A binder at this site on a bacterial Fe-S oxidoreductase has to cover aromatic and aliphatic side chains, spread over helices and loops, while accommodating the charged groups among them. Shielding the nonpolar surface from water is favorable, but burying a charge without a partner is costly.

Target sequence: MAAKEVLCVRCAGKGKTCCQGTEVYVTLGDVGRICRQTGATHFTELAPVFNPVYSDQSHDPVWQAYVFRRDGRRRVLKRSPSGDCTFLTTTGCRLPMEVRPLVCRLFPFSYTSGGIGPEFDPGCPVSLLEPGESLIDALHMSPDQAHEWHRKLYEEILFDGDDYWPDLRLAI

Starting minibinder, 67 residues: SEPSLDELLEEAKSRMPQEEFEAVVRDLQRRLEEIQAEDDLEEMIRRFRALKAESKALLRRLIAENA

This is the structural model for those sequences.
Amino acid sequence: MAAKEVLCVRCAGKGKTCCQGTEVYVTLGDVGRICRQTGATHFTELAPVFNPVYSDQSHDPVWQAYVFRRDGRRRVLKRSPSGDCTFLTTTGCRLPMEVRPLVCRLFPFSYTSGGIGPEFDPGCPVSLLEPGESLIDALHMSPDQAHEWHRKLYEEILFDGDDYWPDLRLAI
Amino acid sequence: SEPSLDELLEEAKSRMPQEEFEAVVRDLQRRLEEIQAEDDLEEMIRRFRALKAESKALLRRLIAENA
């Protein structure tokens, strides 16, 4: 048998992915990367929190301060009428890893501006792991890569929100 | 009701002599780049927040001085 399928592919085959019924925040950098890769221009929306689990960001004041606009909306991926991410296929996400929204790259890790935590998102389908298989191996992740994505996420968040920092090179 | 940094930059640009405005912007850009080189993410964020607040205060003062 070849190497085990990445966990996201196994999840897609079972119809129990994080890409279904989730509210995926995207940075302006994510939008740019997806647009360059796919040519798509209408794959996001400004939306209020629908699932109240996303409302309480008291554990991450940076997220609270920059991700949400004054009206409580933030930029998220649009969903199909069935609730699926538009980039979801039967073999998982069709976006290359380096194009995926940073929050998707970091799933199922928990994190704040202080770092990546030891706990995993409780929605992670650990029941799909093989005996003796670690979650990190199943996700085909490396810790260094996760730290790079975590840093990038919070760097990009700082330039979001109603009171954004404009590109000063263009101000001149 | 408080103006954004972008709004303050546009107002200052319209009121200040061009060379003075450009010098302010170049200094803010240099300071931002120094902050982005900070290896500690939480310290980088803290310094970014401080620079943003300082920049807004500076721009308000410059706008008032060029009324």

All structures here are models, and every effect on binding is predicted from them rather than measured. Each variant is made from the best design so far, called the template, and compared with it.

## Variant 1: positions 21, 29 and 49

With valine in place of Phe21, phenylalanine in place of Gln29 and asparagine in place of Arg49, predicted binding underperforms the template. In the binder's second helix, Phe21 grazes target Ala171 and Gln29 rests on target Leu168, while Arg49 in the third helix meets target Tyr66. The variant cannot be placed reliably, and no single mutation can be blamed. The starting design remains the template.

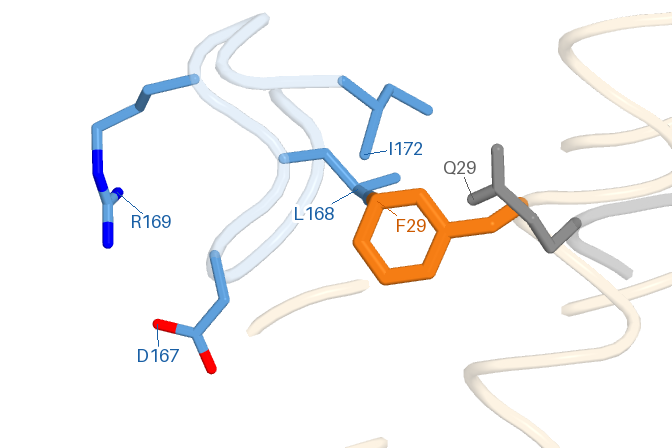
Phenylalanine in place of Gln29, with the old side chain gray, the new one orange, and target Asp167, Leu168, Arg169 and Ile172 blue. In every panel, a dashed line is a polar contact in that particular model; the description keeps to bonds found in a majority of the models.

## Variant 2: position 45

The binder receives leucine in place of Ile45, and the predicted outcome is a large decline in binding. Ile45, in the third helix, lies against target Val62 and Leu158. Leucine gives no dependable complex and is dropped. Since the two are equal in size, the fit may depend on where the side chain branches.

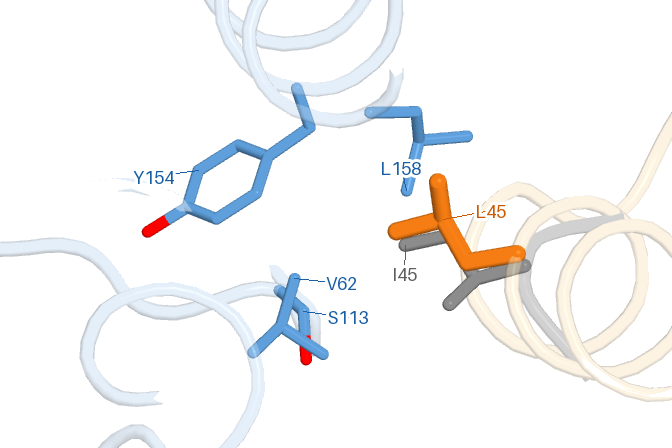
Leucine in place of Ile45, overlaid on the template's pose, with target Val62, Ser113, Tyr154 and Leu158.

## Variant 3: position 36

Leucine in place of Gln36 is predicted to lower affinity and is not kept. Gln36, late in the second helix, hydrogen-bonds to target Arg151 through its backbone. Leucine has the same backbone, and the variant's placement is uncertain, so the contacts do not explain the loss.

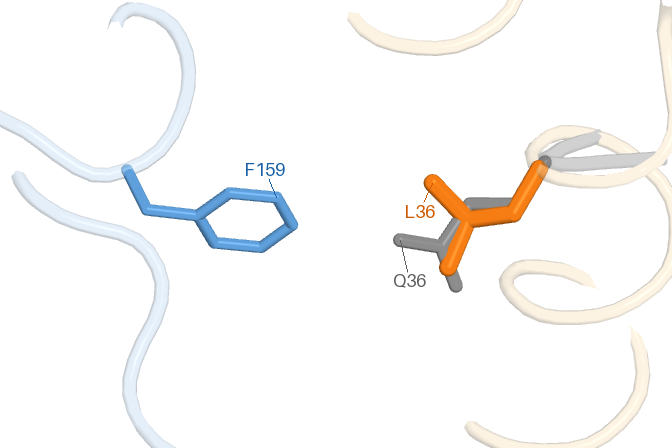
Leucine in place of Gln36, overlaid on the template's pose, with target Phe159.

## Variant 4: positions 6, 44 and 52

Much weaker binding is computed for tyrosine in place of each of Asp6, Met44 and Lys52. In the template, Asp6 hydrogen-bonds to target Tyr164 and Met44 touches target Leu158. Lys52 lies along target Trp165 and holds target Asp163 by a salt bridge and a hydrogen bond to its backbone. No credible complex emerges. Lost charge pairing and added bulk are both plausible causes, and the set is discarded.

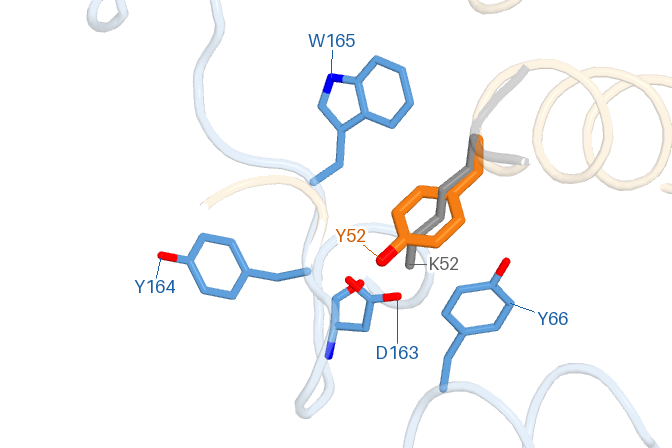
Tyrosine in place of Lys52, overlaid on the template's pose, with target Tyr66, Asp163, Tyr164 and Trp165.

## Variant 5: position 48

With tryptophan in place of Phe48, modelled binding falls far short of the template's. Phe48 projects from the third helix into a hydrophobic cluster of target Leu158, Phe159 and Trp165. The variant has no well-defined bound position, perhaps because the larger indole does not fit. Phenylalanine stays.

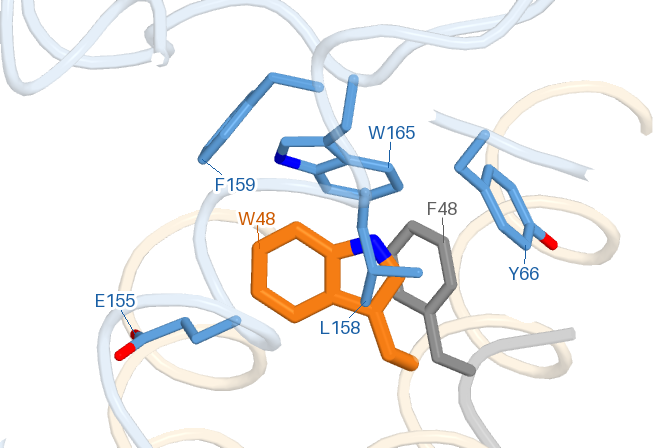
Tryptophan in place of Phe48, with target Tyr66, Glu155, Leu158, Phe159 and Trp165.

## Variant 6: position 56

Putting histidine in place of Lys56 brings a predicted improvement in binding. At this third-helix position, a salt bridge to target Asp163 becomes a hydrogen bond. Binder Lys52 already pairs with that aspartate, so a second positive charge may be dispensable, though this does not explain a gain. The variant becomes the template.

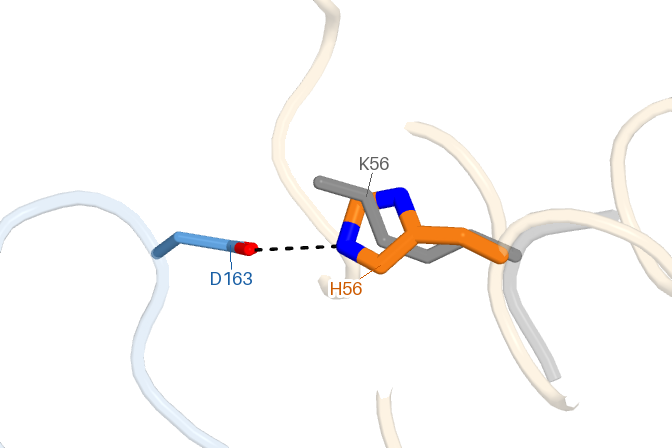
Histidine in place of Lys56, with target Asp163.

## Variant 7: position 5

Phenylalanine in place of Leu5 is predicted to be strongly affinity-lowering. Leu5, in the first helix, sits against target Trp165 and Pro166 while its backbone hydrogen-bonds to target Asp163. A rigid ring may be unable to pack there without displacing that backbone, although no trustworthy complex is available to show it. Leucine is retained.

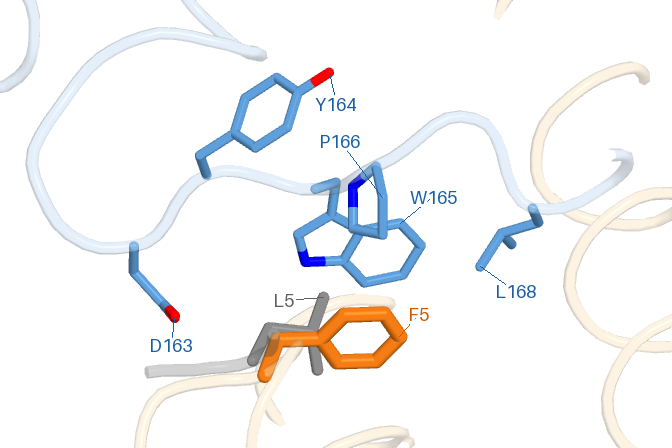
Phenylalanine in place of Leu5, with target Asp163, Tyr164, Trp165, Pro166 and Leu168.

## Variant 8: position 48

For serine in place of Phe48, the calculation gives far weaker binding. In the current template the ring reaches target Tyr66 as well as Leu158, Phe159 and Trp165. A small polar side chain would probably leave this space unfilled. The variant finds no convincing placement and is set aside.

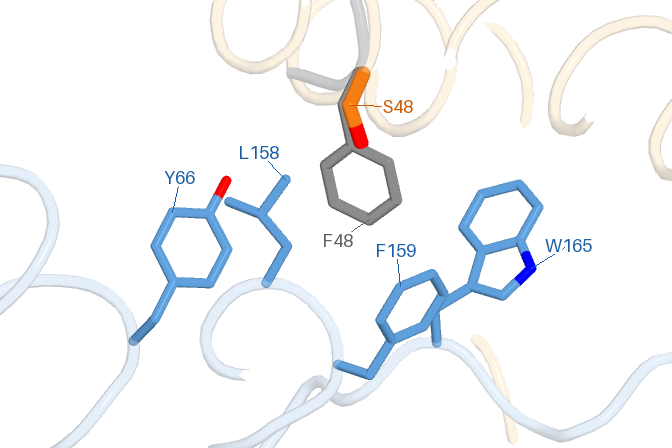
Serine in place of Phe48, overlaid on the template's pose, with target Tyr66, Leu158, Phe159 and Trp165.

## Variant 9: position 4

With threonine in place of Ser4, predicted binding far outperforms the template. Either residue touches target Asp163 from the loop before the first helix, and binder Lys52 actually loses its salt bridge to that aspartate. The contacts therefore do not account for the gain, though threonine's extra methyl group might steady the start of the helix. The new template carries Thr4 and His56.

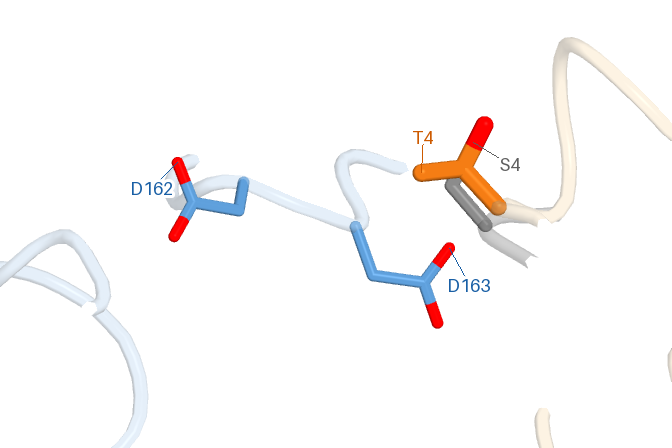
Threonine in place of Ser4, with target Asp162 and Asp163.

## Variant 10: positions 4, 5 and 42

The binder takes tyrosine in place of Thr4, glutamate in place of Leu5 and asparagine in place of Glu42, and predicted binding declines steeply. Tyr4 leaves target Asp163 for target Arg70, hydrogen-bonding to its backbone. Glu5 still touches target Trp165 but lacks leucine's contact with Pro166 and backbone bond to Asp163. Asn42 only brushes target Ser113 and Gly114.

Binder Asp6 also loses its hydrogen bond to target Tyr164, and new contacts gather around target Leu168. This suggests a shift of the first helix, which cannot be assigned to one mutation. None is kept.

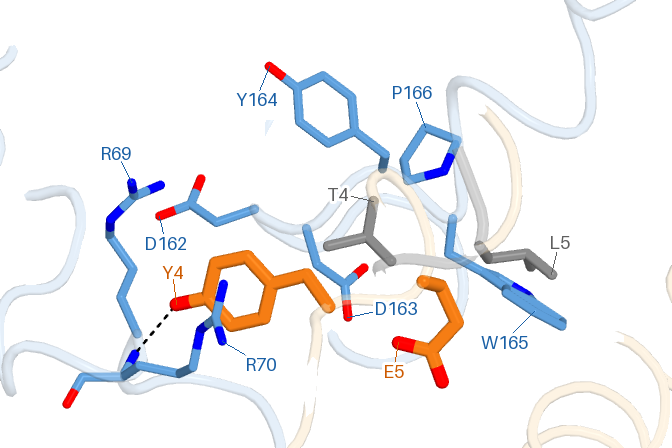
Tyrosine in place of Thr4 and glutamate in place of Leu5, with target residues including Arg70, Asp163, Trp165 and Pro166.

## Variant 11: position 42

Arginine in place of Glu42 is expected to lower affinity sharply. Glu42, early in the third helix, rests against Gly114 in a target loop. With the variant's bound position unresolved, the reversed charge and the greater length are both possible causes. The template stands.

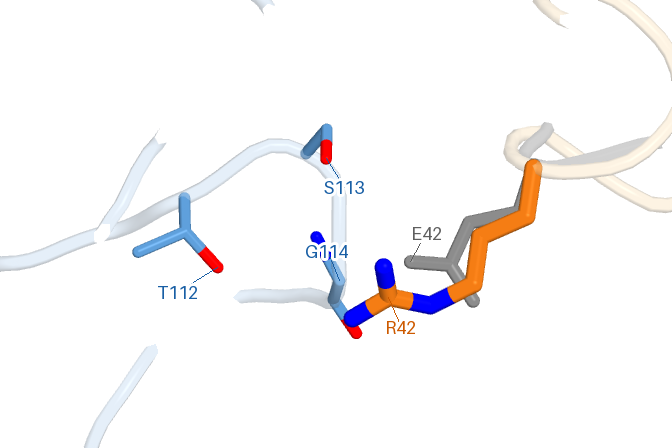
Arginine in place of Glu42, overlaid on the template's pose, with target Thr112, Ser113 and Gly114.

## Variant 12: position 44

Computed binding is much weaker with tryptophan in place of Met44. The flexible methionine lies against Glu155 and Leu158 on a target helix, where a broad, stiff ring may lack room. The model yields no reliable complex, and methionine stays.

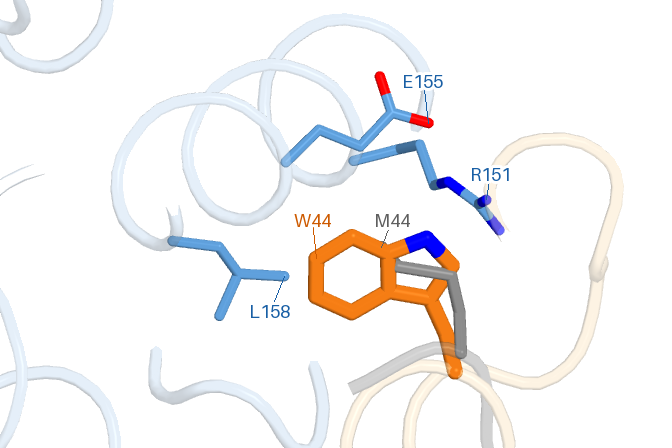
Tryptophan in place of Met44, overlaid on the template's pose, with target Arg151, Glu155 and Leu158.

## Variant 13: position 6

With glutamate in place of Asp6, predicted binding roughly parallels the template. The longer side chain keeps the hydrogen bond to target Tyr164 but gives up packing against Tyr164 and Pro166. The carboxylate's bond may thus matter more than that packing. The template keeps Asp6.

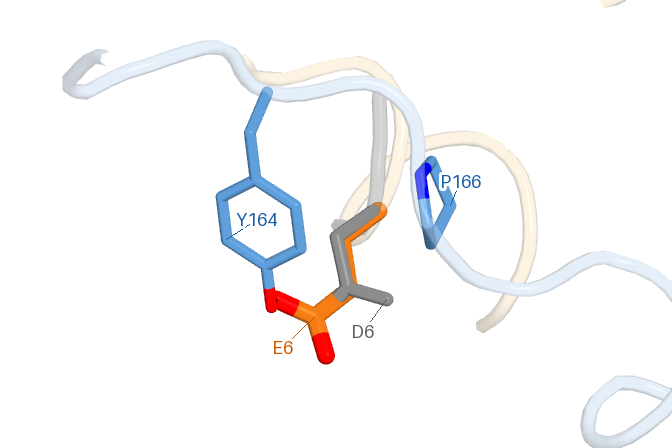
Glutamate in place of Asp6, with target Tyr164 and Pro166.

## Variant 14: positions 25, 28 and 56

The mutations are leucine in place of Val25, methionine in place of Leu28 and lysine in place of His56, and the predicted outcome is improved binding. On the second helix, Leu25 keeps valine's contact with target Ile172 and trades Leu168 for Ala171. Met28 reaches target Trp165 and Leu168, whereas Leu28 only skims the latter. Lys56 restores its salt bridge to target Asp163, and binder Glu42 gains a hydrogen bond and packing with target Ser113.

Fuller hydrophobic coverage is a reasonable explanation, but no mutation is tested alone on this template. All three are carried forward.

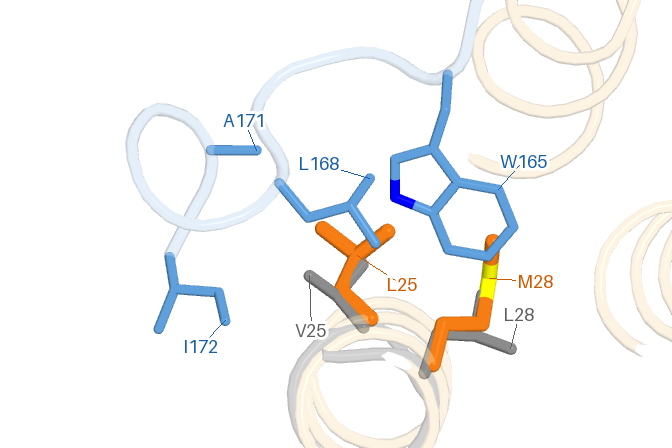
Leucine in place of Val25 and methionine in place of Leu28, with target Trp165, Leu168, Ala171 and Ile172.

## Variant 15: position 48

Lysine in place of Phe48 is modelled as severely affinity-lowering and is not adopted. No clear binding arrangement results. Lysine would remove the ring from among target Tyr66, Leu158, Phe159 and Trp165, and probably bury a poorly compensated charge there.

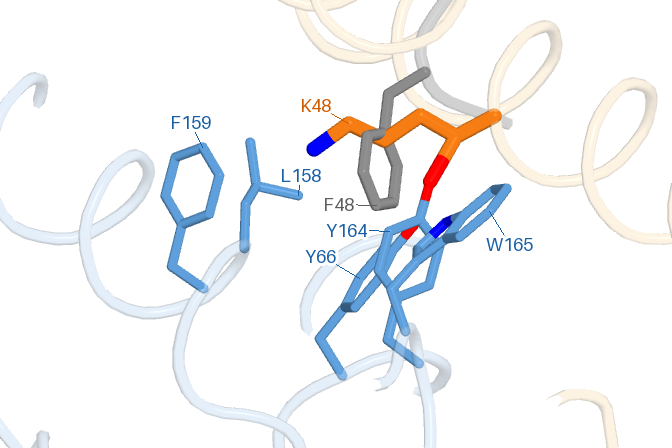
Lysine in place of Phe48, with target Tyr66, Leu158, Phe159, Tyr164 and Trp165.

## Variant 16: position 36

Far weaker binding is computed for histidine in place of Gln36. His36 settles against target Phe159, but the backbone hydrogen bond to target Arg151 disappears, as do binder Glu42's contacts with target Ser113. Since leucine also does poorly here, glutamine may help position this end of the helix. It remains in the template.

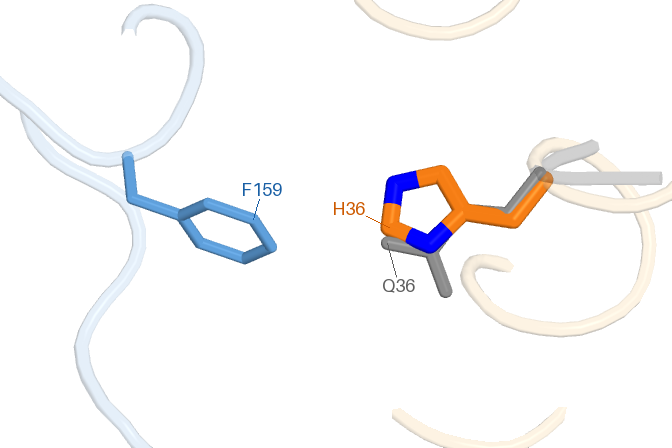
Histidine in place of Gln36, with target Phe159.

## Variant 17: position 41

With phenylalanine in place of Leu41, predicted binding trails the template by a wide margin. Leu41, near the start of the third helix, nestles against target Arg151 and Tyr154, whereas Phe41 makes only glancing contact with target Ser113. Binder Asp39 loses its backbone bond to target Arg151, and binder Glu42 lets go of Ser113. The ring seems to unseat this end of the interface, so leucine stays.

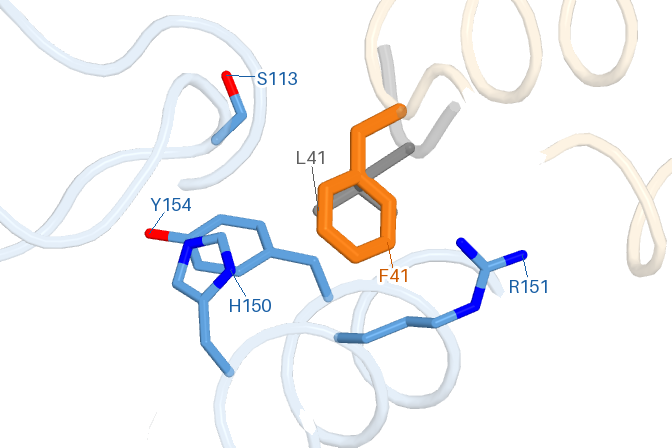
Phenylalanine in place of Leu41, with target Ser113, His150, Arg151 and Tyr154.

## Variant 18: position 48

Histidine goes in place of Phe48, and the outcome is a large predicted decline in binding. The variant cannot be positioned with confidence and is dropped. Although aromatic, histidine is smaller and more polar than phenylalanine. Taken with tryptophan, serine and lysine, it suggests that the target's hydrophobic cluster selects for both size and nonpolar character.

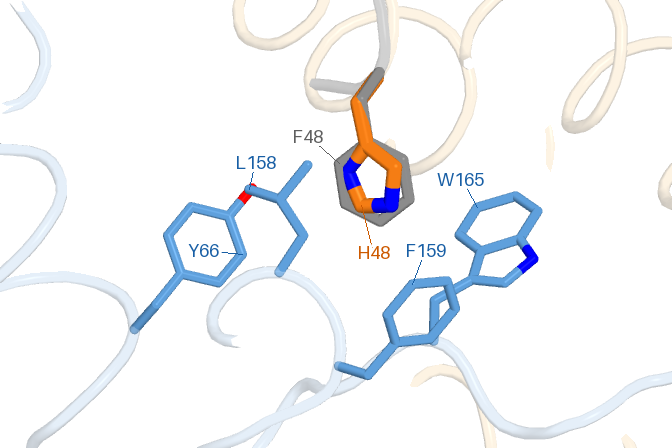
Histidine in place of Phe48, with target Tyr66, Leu158, Phe159 and Trp165.

## What the predictions favor

The best design is variant 14, which is predicted to bind far better than the start and has a confidently modelled interface. It differs from the start by Thr4, Leu25 and Met28, position 56 having returned to lysine.

Final sequence: SEPTLDELLEEAKSRMPQEEFEAVLRDMQRRLEEIQAEDDLEEMIRRFRALKAESKALLRRLIAENA

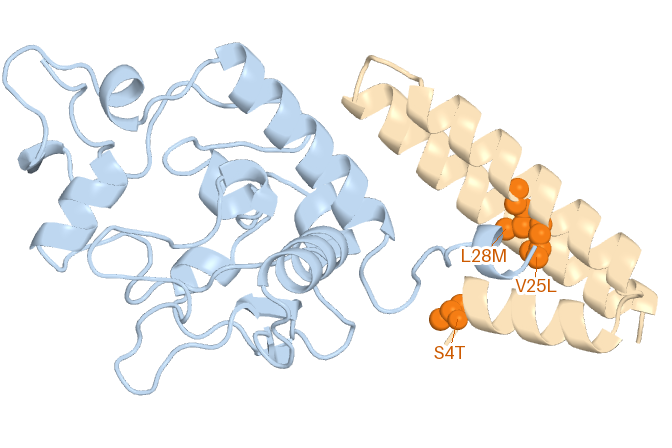
The whole final complex, with the target pale blue, the binder pale orange and the side chains that differ from the start as orange spheres.

The predictions favor a closely fitted hydrophobic face on the binder's third helix. Phe48 belongs among target Tyr66, Leu158, Phe159 and Trp165, supported by a beta-branched Ile45, a flexible Met44 and an aliphatic Leu41. Binder Leu5 covers target Trp165 and Pro166 from the first helix. Leu25 and Met28 extend the nonpolar face along the second, though they are supported only as a set with Lys56.

Around this core, the models prefer threonine at binder position 4, glutamine at 36 and glutamate at 42, with the binder's backbone hydrogen bonds to target Arg151 and Asp163 intact. Either acidic residue serves at position 6, and histidine or lysine at 56 can partner target Asp163 alongside binder Lys52. The changes to avoid are aromatic bulk at 5, 41 or 44, altered branching at 45, arginine at 42, and a larger, smaller or more polar side chain at 48.